Our target was a metalloregulator ArsR/SmtB family transcription factor from bacteria.

Target sequence: MQNEAALFKVLSDQTRLRMAVLLASHGETCVCRLAEALDEPDYKVSRHLGIMRSSGMVEARREGTWMYYKLVEPRHRLEECLQGCFRDCLAKHKTIKADMNRLEKATCAK

Starting nanobody, numbered sequentially along the chain: QVQLQESGGGLVQAGGSLRLSCAASGSISSNNMMGWYRQAPGKQREFVAISYVGQLYYAGSVKGRFTISRDNAKNTVYLQMNSLEPEDTAVYYCNVLIGEDDYWGQGTQVTVSA

Predicted starting complex, target first:
């Protein structure tokens, strides 16, 4: 149960939970857009993504100077159920709706 | 066990420069986030700069004046501080993030005189 407990421990932080829901609903997203969506400094978002990546929850892709993150493809039934829960249950939460609105309006100056 | 050793602090006149170094020993990889924070007397520790997988982030108050760099072969992070101001006076701490855990150095004093 160590791997399963580690997964829930990562999700116990509100910022990481919000980010997991955004990634499940919107898909692959860069740090800048996530930071605007969460209304958090980009360095704090990058730290959370580092924790999520170290746990195996997200994967990163570099494109030039940009880093993009997405949830890993589900490897187990538990991961499938959690990601479905993010999309179908948590995406309706008022906090997530506000995050999603900011995500879609994010401009990220290059 | 991870140990961090800062060096390069000191007393400098306003407008001057300093270069801080932090060598990490123990179980560290190039994928671990490393950076710098600082704490002035009577204030909370604040973010200065971090380096993570080729991405660099700076506090707004230091952007354009400070440059973080990293030598992955030596597990060492540097902070080049130019155009120093008295407001930069603080103890500067090296940081590494491993999993969810933050590891800190002992700190190095930077004092900027008018």
């Amino acid at each position: 149960m160590q791997n399963e407990a580690a997964l829930f421990k990562v999700l116990s932080d509100q910022t990481r939970l919000r980010m997991a829901v955004l990634l499940a609903s919107h898909g692959e997203t860069c740090v800048c857009r996530l930071a605007e969506a969460l209304d958090e400094p980009d360095y704090k978002v990058s730290r959370h993504l580092g924790i999520m990546r170290s746990s195996g929850m997200v994967e990163a892709r570099r494109e030039g100077t940009w880093m993009y993150y997405k949830l890993v493809e589900p490897r187990h039934r538990l991961e499938e159920c959690l990601q479905g829960c993010f999309r179908d249950c948590l995406a309706k939460h008022k906090t997530i709706k506000a995050d999603m609105n900011r995500l879609e309006k994010a401009t990220c100056a290059k | 066990q991870v140990q961090l050793q800062e060096s390069g602090g000191g007393l400098v006149q306003a407008g001057g420069s300093l270069r801080l170094s932090c060598a990490a020993s123990g179980s560290i990889s190039s994928n671990n986030m490393m950076g710098w924070y600082r704490q002035a007397p009577g204030k909370q520790r604040e973010f200065v700069a971090i380096s993570y997988v080729g991405q660099l982030y700076y506090a707004g108050s230091v952007k354009g004046r400070f440059t973080i760099s990293r030598d992955n072969a030596k597990n060492t992070v540097y902070l080049q501080m130019n155009s120093l101001e008295p407001e930069d006076t603080a103890v500067y701490y090296c940081n590494v993030l491993i999993g969810e855990d933050d590891y800190w150095g002992q700190g190095t004093q930077v004092t900027v005189s008018a």

Every structure and binding outcome here came from prediction, and nothing was measured.

We began with Y52Q and Y57L, both in the binder's CDR2. Tyr52 lay against the target's Gly50 and hydrogen-bonded to its Arg53, while Tyr57 covered target residues Asp42, Tyr43 and Ser46. Predicted binding was far weaker, so the starting design remained the incumbent. Gln52 only grazed the surface, and Leu57 reached Tyr43 alone. The binder's Gln55 gained a hydrogen bond to Ser46, but its Val53 lost a backbone hydrogen bond to target Arg62. The missing rings probably mattered, though we could not divide the blame.

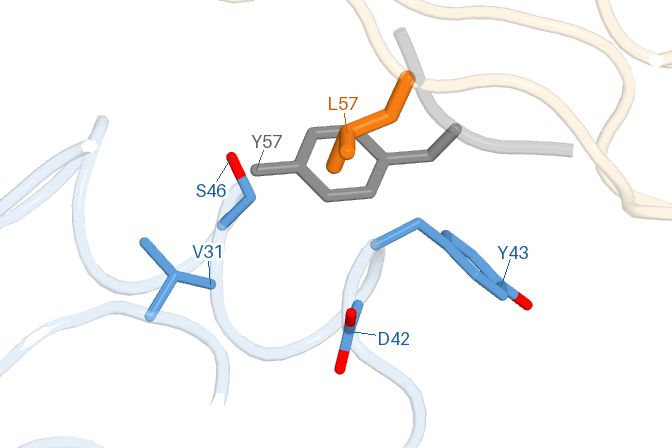
Y57L is shown with the old side chain gray, the new one orange, and target residues Val31, Asp42, Tyr43 and Ser46 blue. In every panel, a dashed line is a polar contact in that particular model; a bond that most other predictions lack is treated as absent in the text.

The second round paired Y57I with E100D in CDR3. Tyr57 had its patch around target Tyr43, and Glu100 touched target Lys9 and Ile51 while forming a salt bridge with Arg16. Computed binding went down sharply. The nanobody now sat differently, with Ile57 on target Gly50, Ile51 and Ser54, and Asp100 just brushing Lys44. Together, the shorter side chains apparently could not hold the original arrangement.

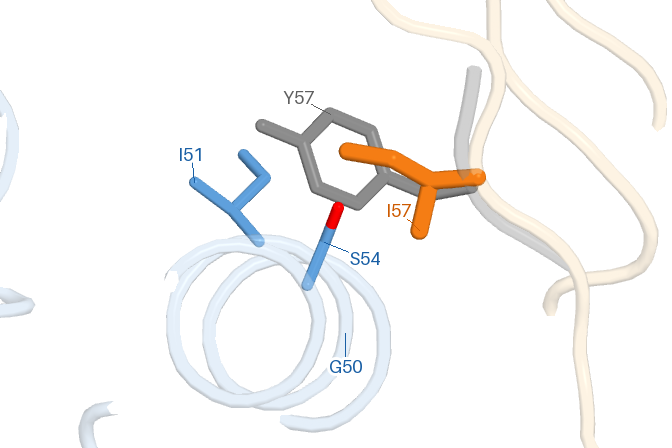
Y57I appears beside target Gly50, Ile51 and Ser54, with the old binder laid onto the new pose.

Next came Y57T alone, exchanging the ring that rested on target Asp42, Tyr43 and Ser46 for a small, branched side chain. This was predicted to be severely damaging. No reliable bound arrangement emerged. Threonine still offered a hydroxyl, so the likely loss was tyrosine's reach and broad aromatic face.

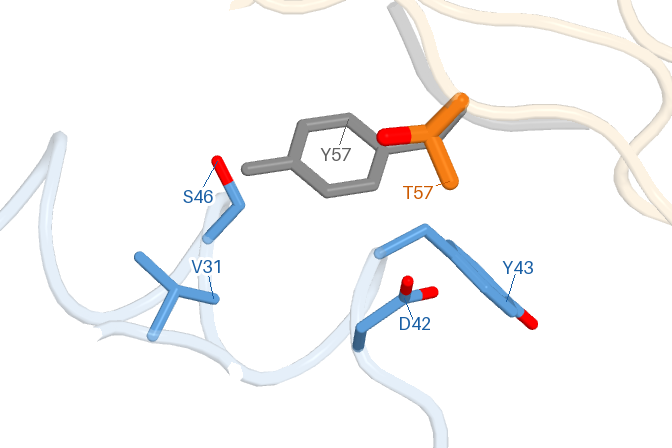
Y57T is laid onto the earlier design's pose, near target Val31, Asp42, Tyr43 and Ser46.

G54S changed a CDR2 glycine that made only glancing contact with the target's Arg62. Predicted binding was weaker. Serine engaged Arg62 no better, so the contacts did not explain the loss; perhaps the loop benefited from glycine's backbone freedom.

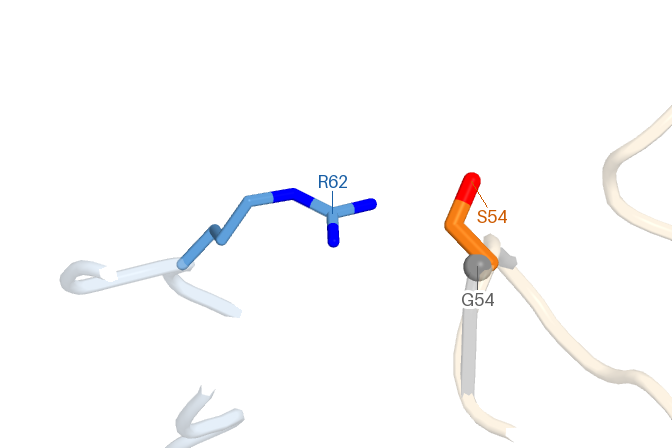
G54S is shown next to target Arg62.

In CDR3, L97F replaced a leucine that nestled against the target's Ile51. The substitution was predicted to diminish binding. Phe97 kept Ile51 and also reached target Arg47, so notice that touching more did not mean fitting better. A rigid ring may have been too bulky here.

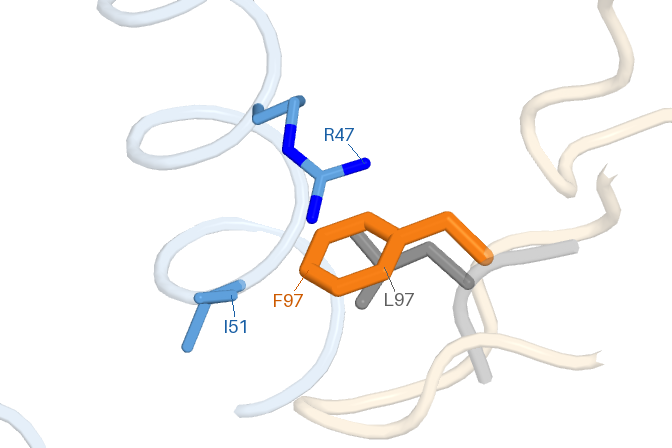
L97F is shown with target Arg47 and Ile51.

Nearby in CDR3, N95T altered an asparagine that only skimmed the target's Arg47. Computed binding went down. Thr95 had no consistent contact with the target, suggesting that the longer, polar amide had been useful even at the margin.

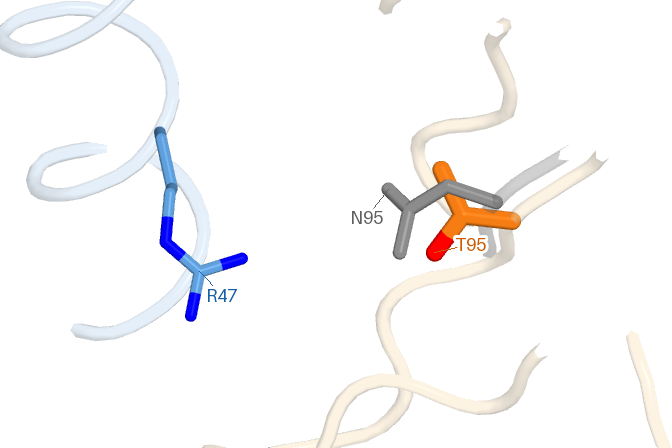
N95T appears alongside target Arg47.

With L97Y, the binder leucine resting on target Ile51 became a tyrosine. This variant was expected to be a much weaker binder. It could not be placed on the target with confidence. As with phenylalanine, bulk was a plausible problem, perhaps compounded by bringing a hydroxyl to a hydrophobic contact.

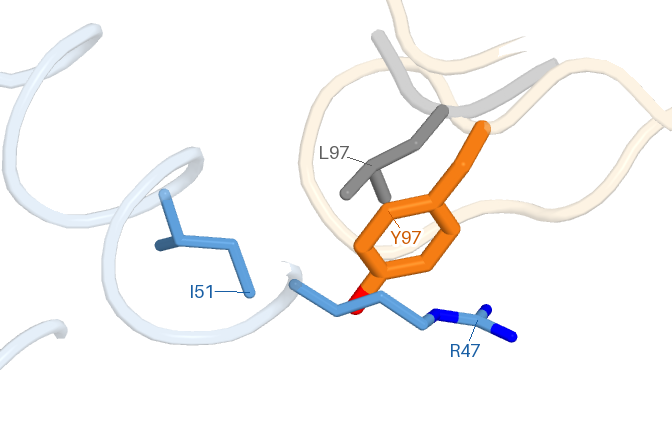
L97Y is drawn with target Arg47 and Ile51.

The eighth round, still on the starting design, was N31D in CDR1, where the asparagine made faint contact with the target's Arg53. Predicted binding was stronger, and this design became the incumbent. Asp31 formed a salt bridge with Arg53. The side chain had kept nearly the same shape, so the gain most likely came from placing a negative charge beside a positive one.

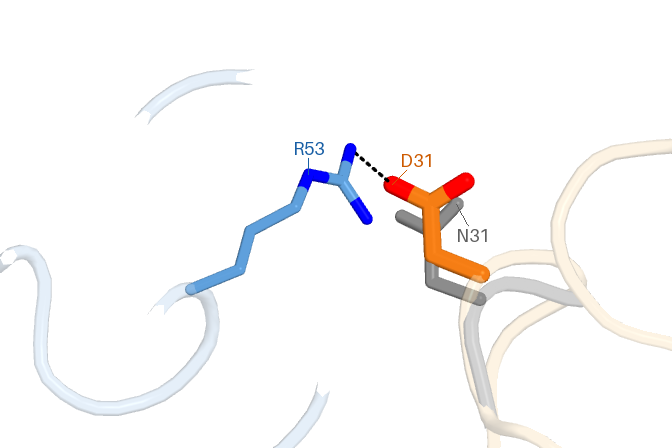
N31D is shown beside target Arg53.

Then D31K and L97I arrived together. The binder's Asp31 held that salt bridge, and its Leu97 now leaned on target Arg47 as well as Ile51. The pair was predicted to be highly damaging, and no convincing complex was found. Lysine would be expected to repel Arg53, and isoleucine's branching might have disturbed the packing, but neither was tested alone.

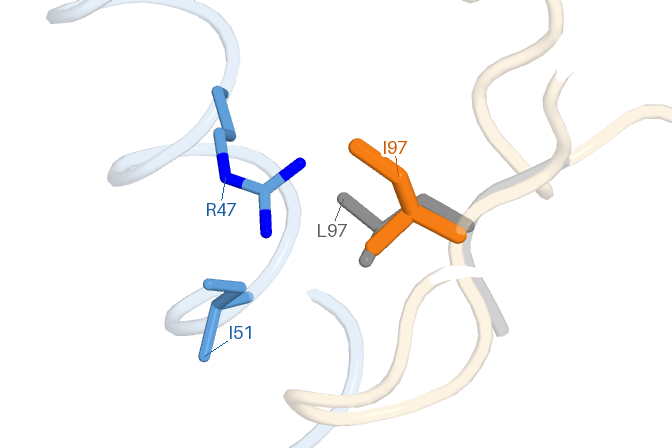
L97I is shown near target Arg47 and Ile51.

The following round made two CDR3 substitutions, E100L and D102Y. In the incumbent, Glu100 lay against target Ile51, and Asp102 formed a salt bridge with target Arg47. Computed binding fell steeply, leaving no trustworthy placement to inspect. Removing both acids probably cost the loop its attraction to a positively charged surface, though their separate shares were unknown.

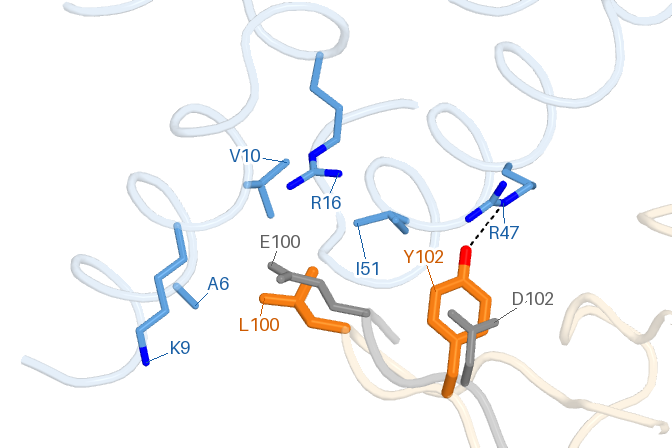
E100L and D102Y appear among target Ala6, Lys9, Val10, Arg16, Arg47 and Ile51.

G99A added a methyl group to a CDR3 glycine that lightly brushed target Ile51 and Ser54. It was predicted to be tolerated, with essentially no change, and the incumbent stayed. Ala99 made the same slight contacts, as we might expect at the rim of an interface.

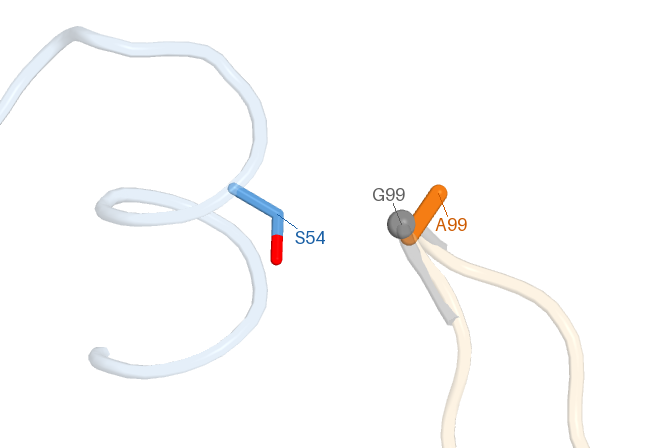
G99A is shown with target Ser54.

Back in CDR2, Y52W enlarged the ring that sat on target Gly50 and hydrogen-bonded to target Arg53. The substitution was predicted to diminish binding greatly. Trp52 spread across the target's Ser46, Leu49, Gly50, Arg53 and Tyr69, but the hydrogen bond was gone. Wider packing seemed a poor replacement for a well-placed polar interaction.

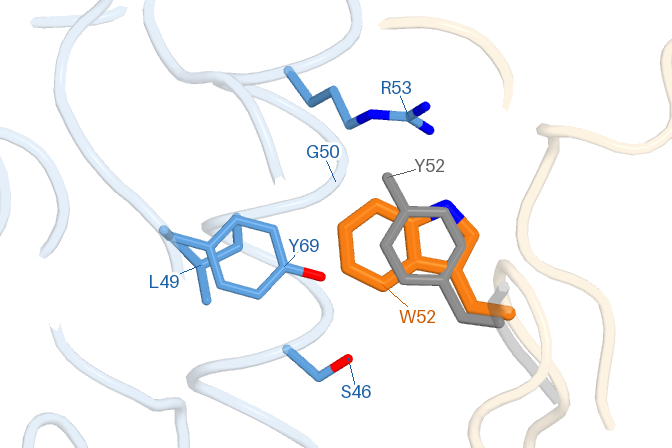
Y52W is drawn among target Ser46, Leu49, Gly50, Arg53 and Tyr69.

One position along, V53L lengthened a binder valine that touched Met67 on a target strand. Computed binding went up, and Leu53 joined Asp31 in the incumbent. The leucine packed against the target's Arg53, and the backbone hydrogen bond to Arg62, seen in the starting design, was present again. Its extra reach may have seated CDR2 better between the target's helix and strands.

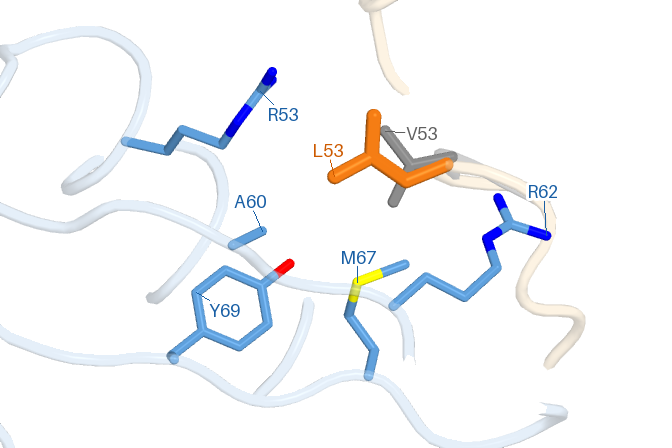
V53L appears with target Arg53, Ala60, Arg62, Met67 and Tyr69.

Round fourteen combined Y52F and Y57R. Tyr52 still met target Gly50 and hydrogen-bonded to Arg53, while Tyr57 covered target Val31, Asp42, Tyr43 and Ser46. Predicted binding was much weaker, with no dependable docking arrangement. Phenylalanine lacked the hydrogen-bonding hydroxyl, and arginine traded an aromatic ring for positive charge near an already basic helix. Either change, or both, could have been responsible.

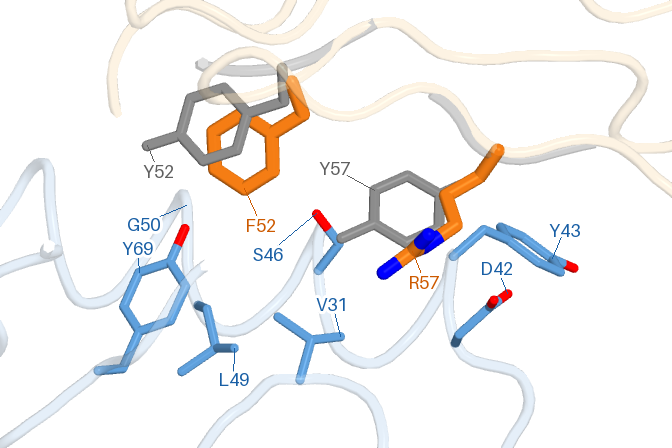
Y57R and Y52F are laid onto the earlier design's pose, with target Val31, Asp42, Tyr43, Ser46, Leu49, Gly50 and Tyr69.

Y52V and L53V then put neighboring valines into CDR2. Tyr52 had its contacts with target Gly50 and Arg53, and Leu53 pressed on that arginine while making the backbone hydrogen bond to Arg62. The result was expected to be a far weaker binder. Val52 touched target Ser46 and Val53 kept Arg53, but neither hydrogen-bonded. Elsewhere, the binder's Tyr57 gained a hydrogen bond to Ser46 as its Met33 lost touch with that serine. Its Glu100 packed on target Arg16 but gave up a salt bridge with Lys9. Undoing the favorable leucine and losing the polar ring probably both contributed.

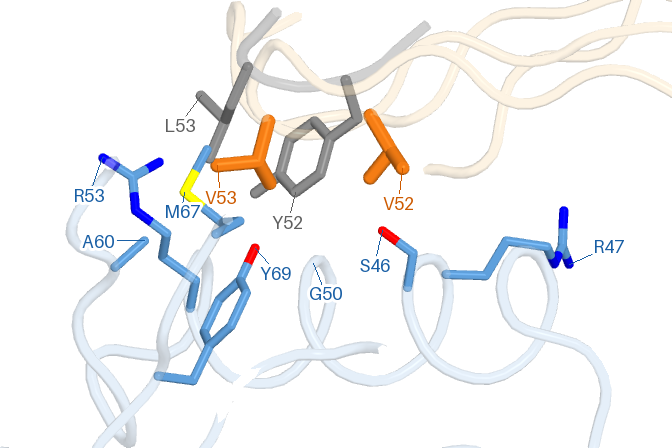
L53V and Y52V are shown with target Ser46, Arg47, Gly50, Arg53, Ala60, Met67 and Tyr69.

Another round coupled M33V in CDR1 with Y52H. Met33 lay across target Ser46 and Arg47, and Tyr52 rested on Gly50 with its hydrogen bond to Arg53. The combination was predicted to boost binding, and both substitutions entered the incumbent. Val33 retained Arg47, while His52 hydrogen-bonded to both the backbone and side chain of Ser46. The binder's Asn95 also gained a hydrogen bond to Arg47. Unlike the earlier replacements for Tyr52, histidine showed hydrogen bonds of its own. The smaller valine may have made room for it, but the credit belonged to the pair.

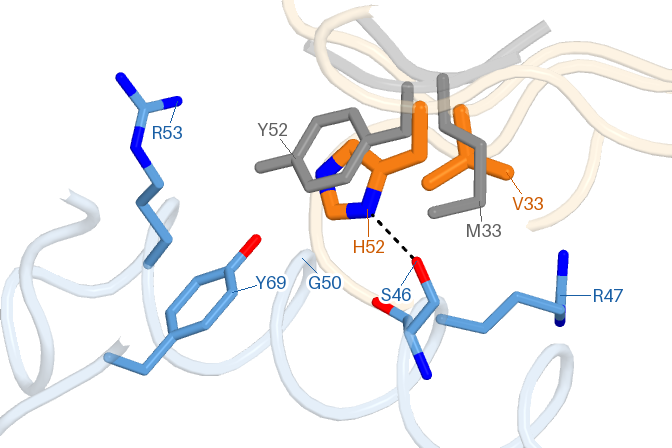
Y52H and M33V appear with target Ser46, Arg47, Gly50, Arg53 and Tyr69.

G99F placed a large ring in CDR3, where glycine had scarcely reached target Ile51 and Ser54. Computed binding was about the same, and the incumbent kept its glycine. Phe99 settled against Ser54, but a small polar residue presumably offered a hydrophobic ring little reward.

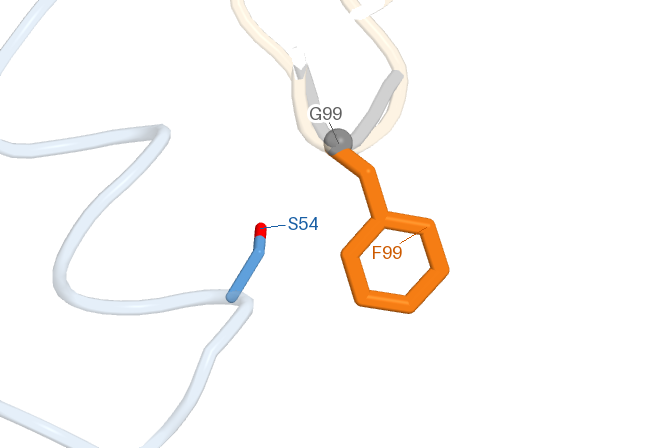
G99F is shown beside target Ser54.

The best design overall carried N31D, M33V, Y52H and V53L. Its interface was modelled with confidence, and it was expected to be a far stronger binder than the starting nanobody.

Final sequence: QVQLQESGGGLVQAGGSLRLSCAASGSISSDNVMGWYRQAPGKQREFVAISHLGQLYYAGSVKGRFTISRDNAKNTVYLQMNSLEPEDTAVYYCNVLIGEDDYWGQGTQVTVSA

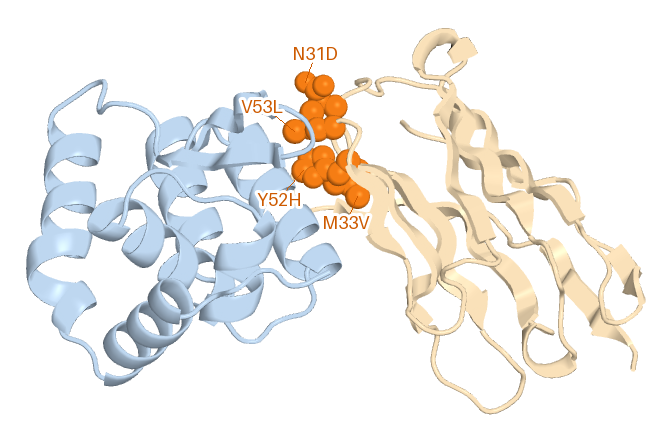
The whole final complex is shown with the target pale blue, the binder pale orange, and side chains that differ from the start as orange spheres.

So what did this target want from a binder? The predictions favored acidic side chains facing its basic ones: binder Asp31 with target Arg53, Asp102 with Arg47, and Glu100 with Lys9 and Arg16. They favored tyrosine at binder position 57, spread over the patch around target Tyr43, a residue that the framework's Phe47 and Ile50 also touched. At position 52 they preferred a ring that made hydrogen bonds, best of all histidine accompanied by Val33.

Leucine suited binder positions 53 and 97, the former against target Arg53 and Met67, the latter against Arg47 and Ile51. The binder's Gln55 and Asn95 added hydrogen bonds to the target's Thr65 backbone and to Arg47, respectively. Glycine was preferred over serine at binder position 54, while position 99 accepted small or large replacements without benefit.

The predictions argued against replacing the binder's Tyr57, putting aromatic rings at 97 or tryptophan at 52, and shortening Asn95. Judging from paired substitutions, they also disfavored stripping away or reversing the binder's negative charges. Across these rounds, matched charges, well-placed hydrogen bonds and a suitable size seemed to do more for predicted binding than simply covering more of the target.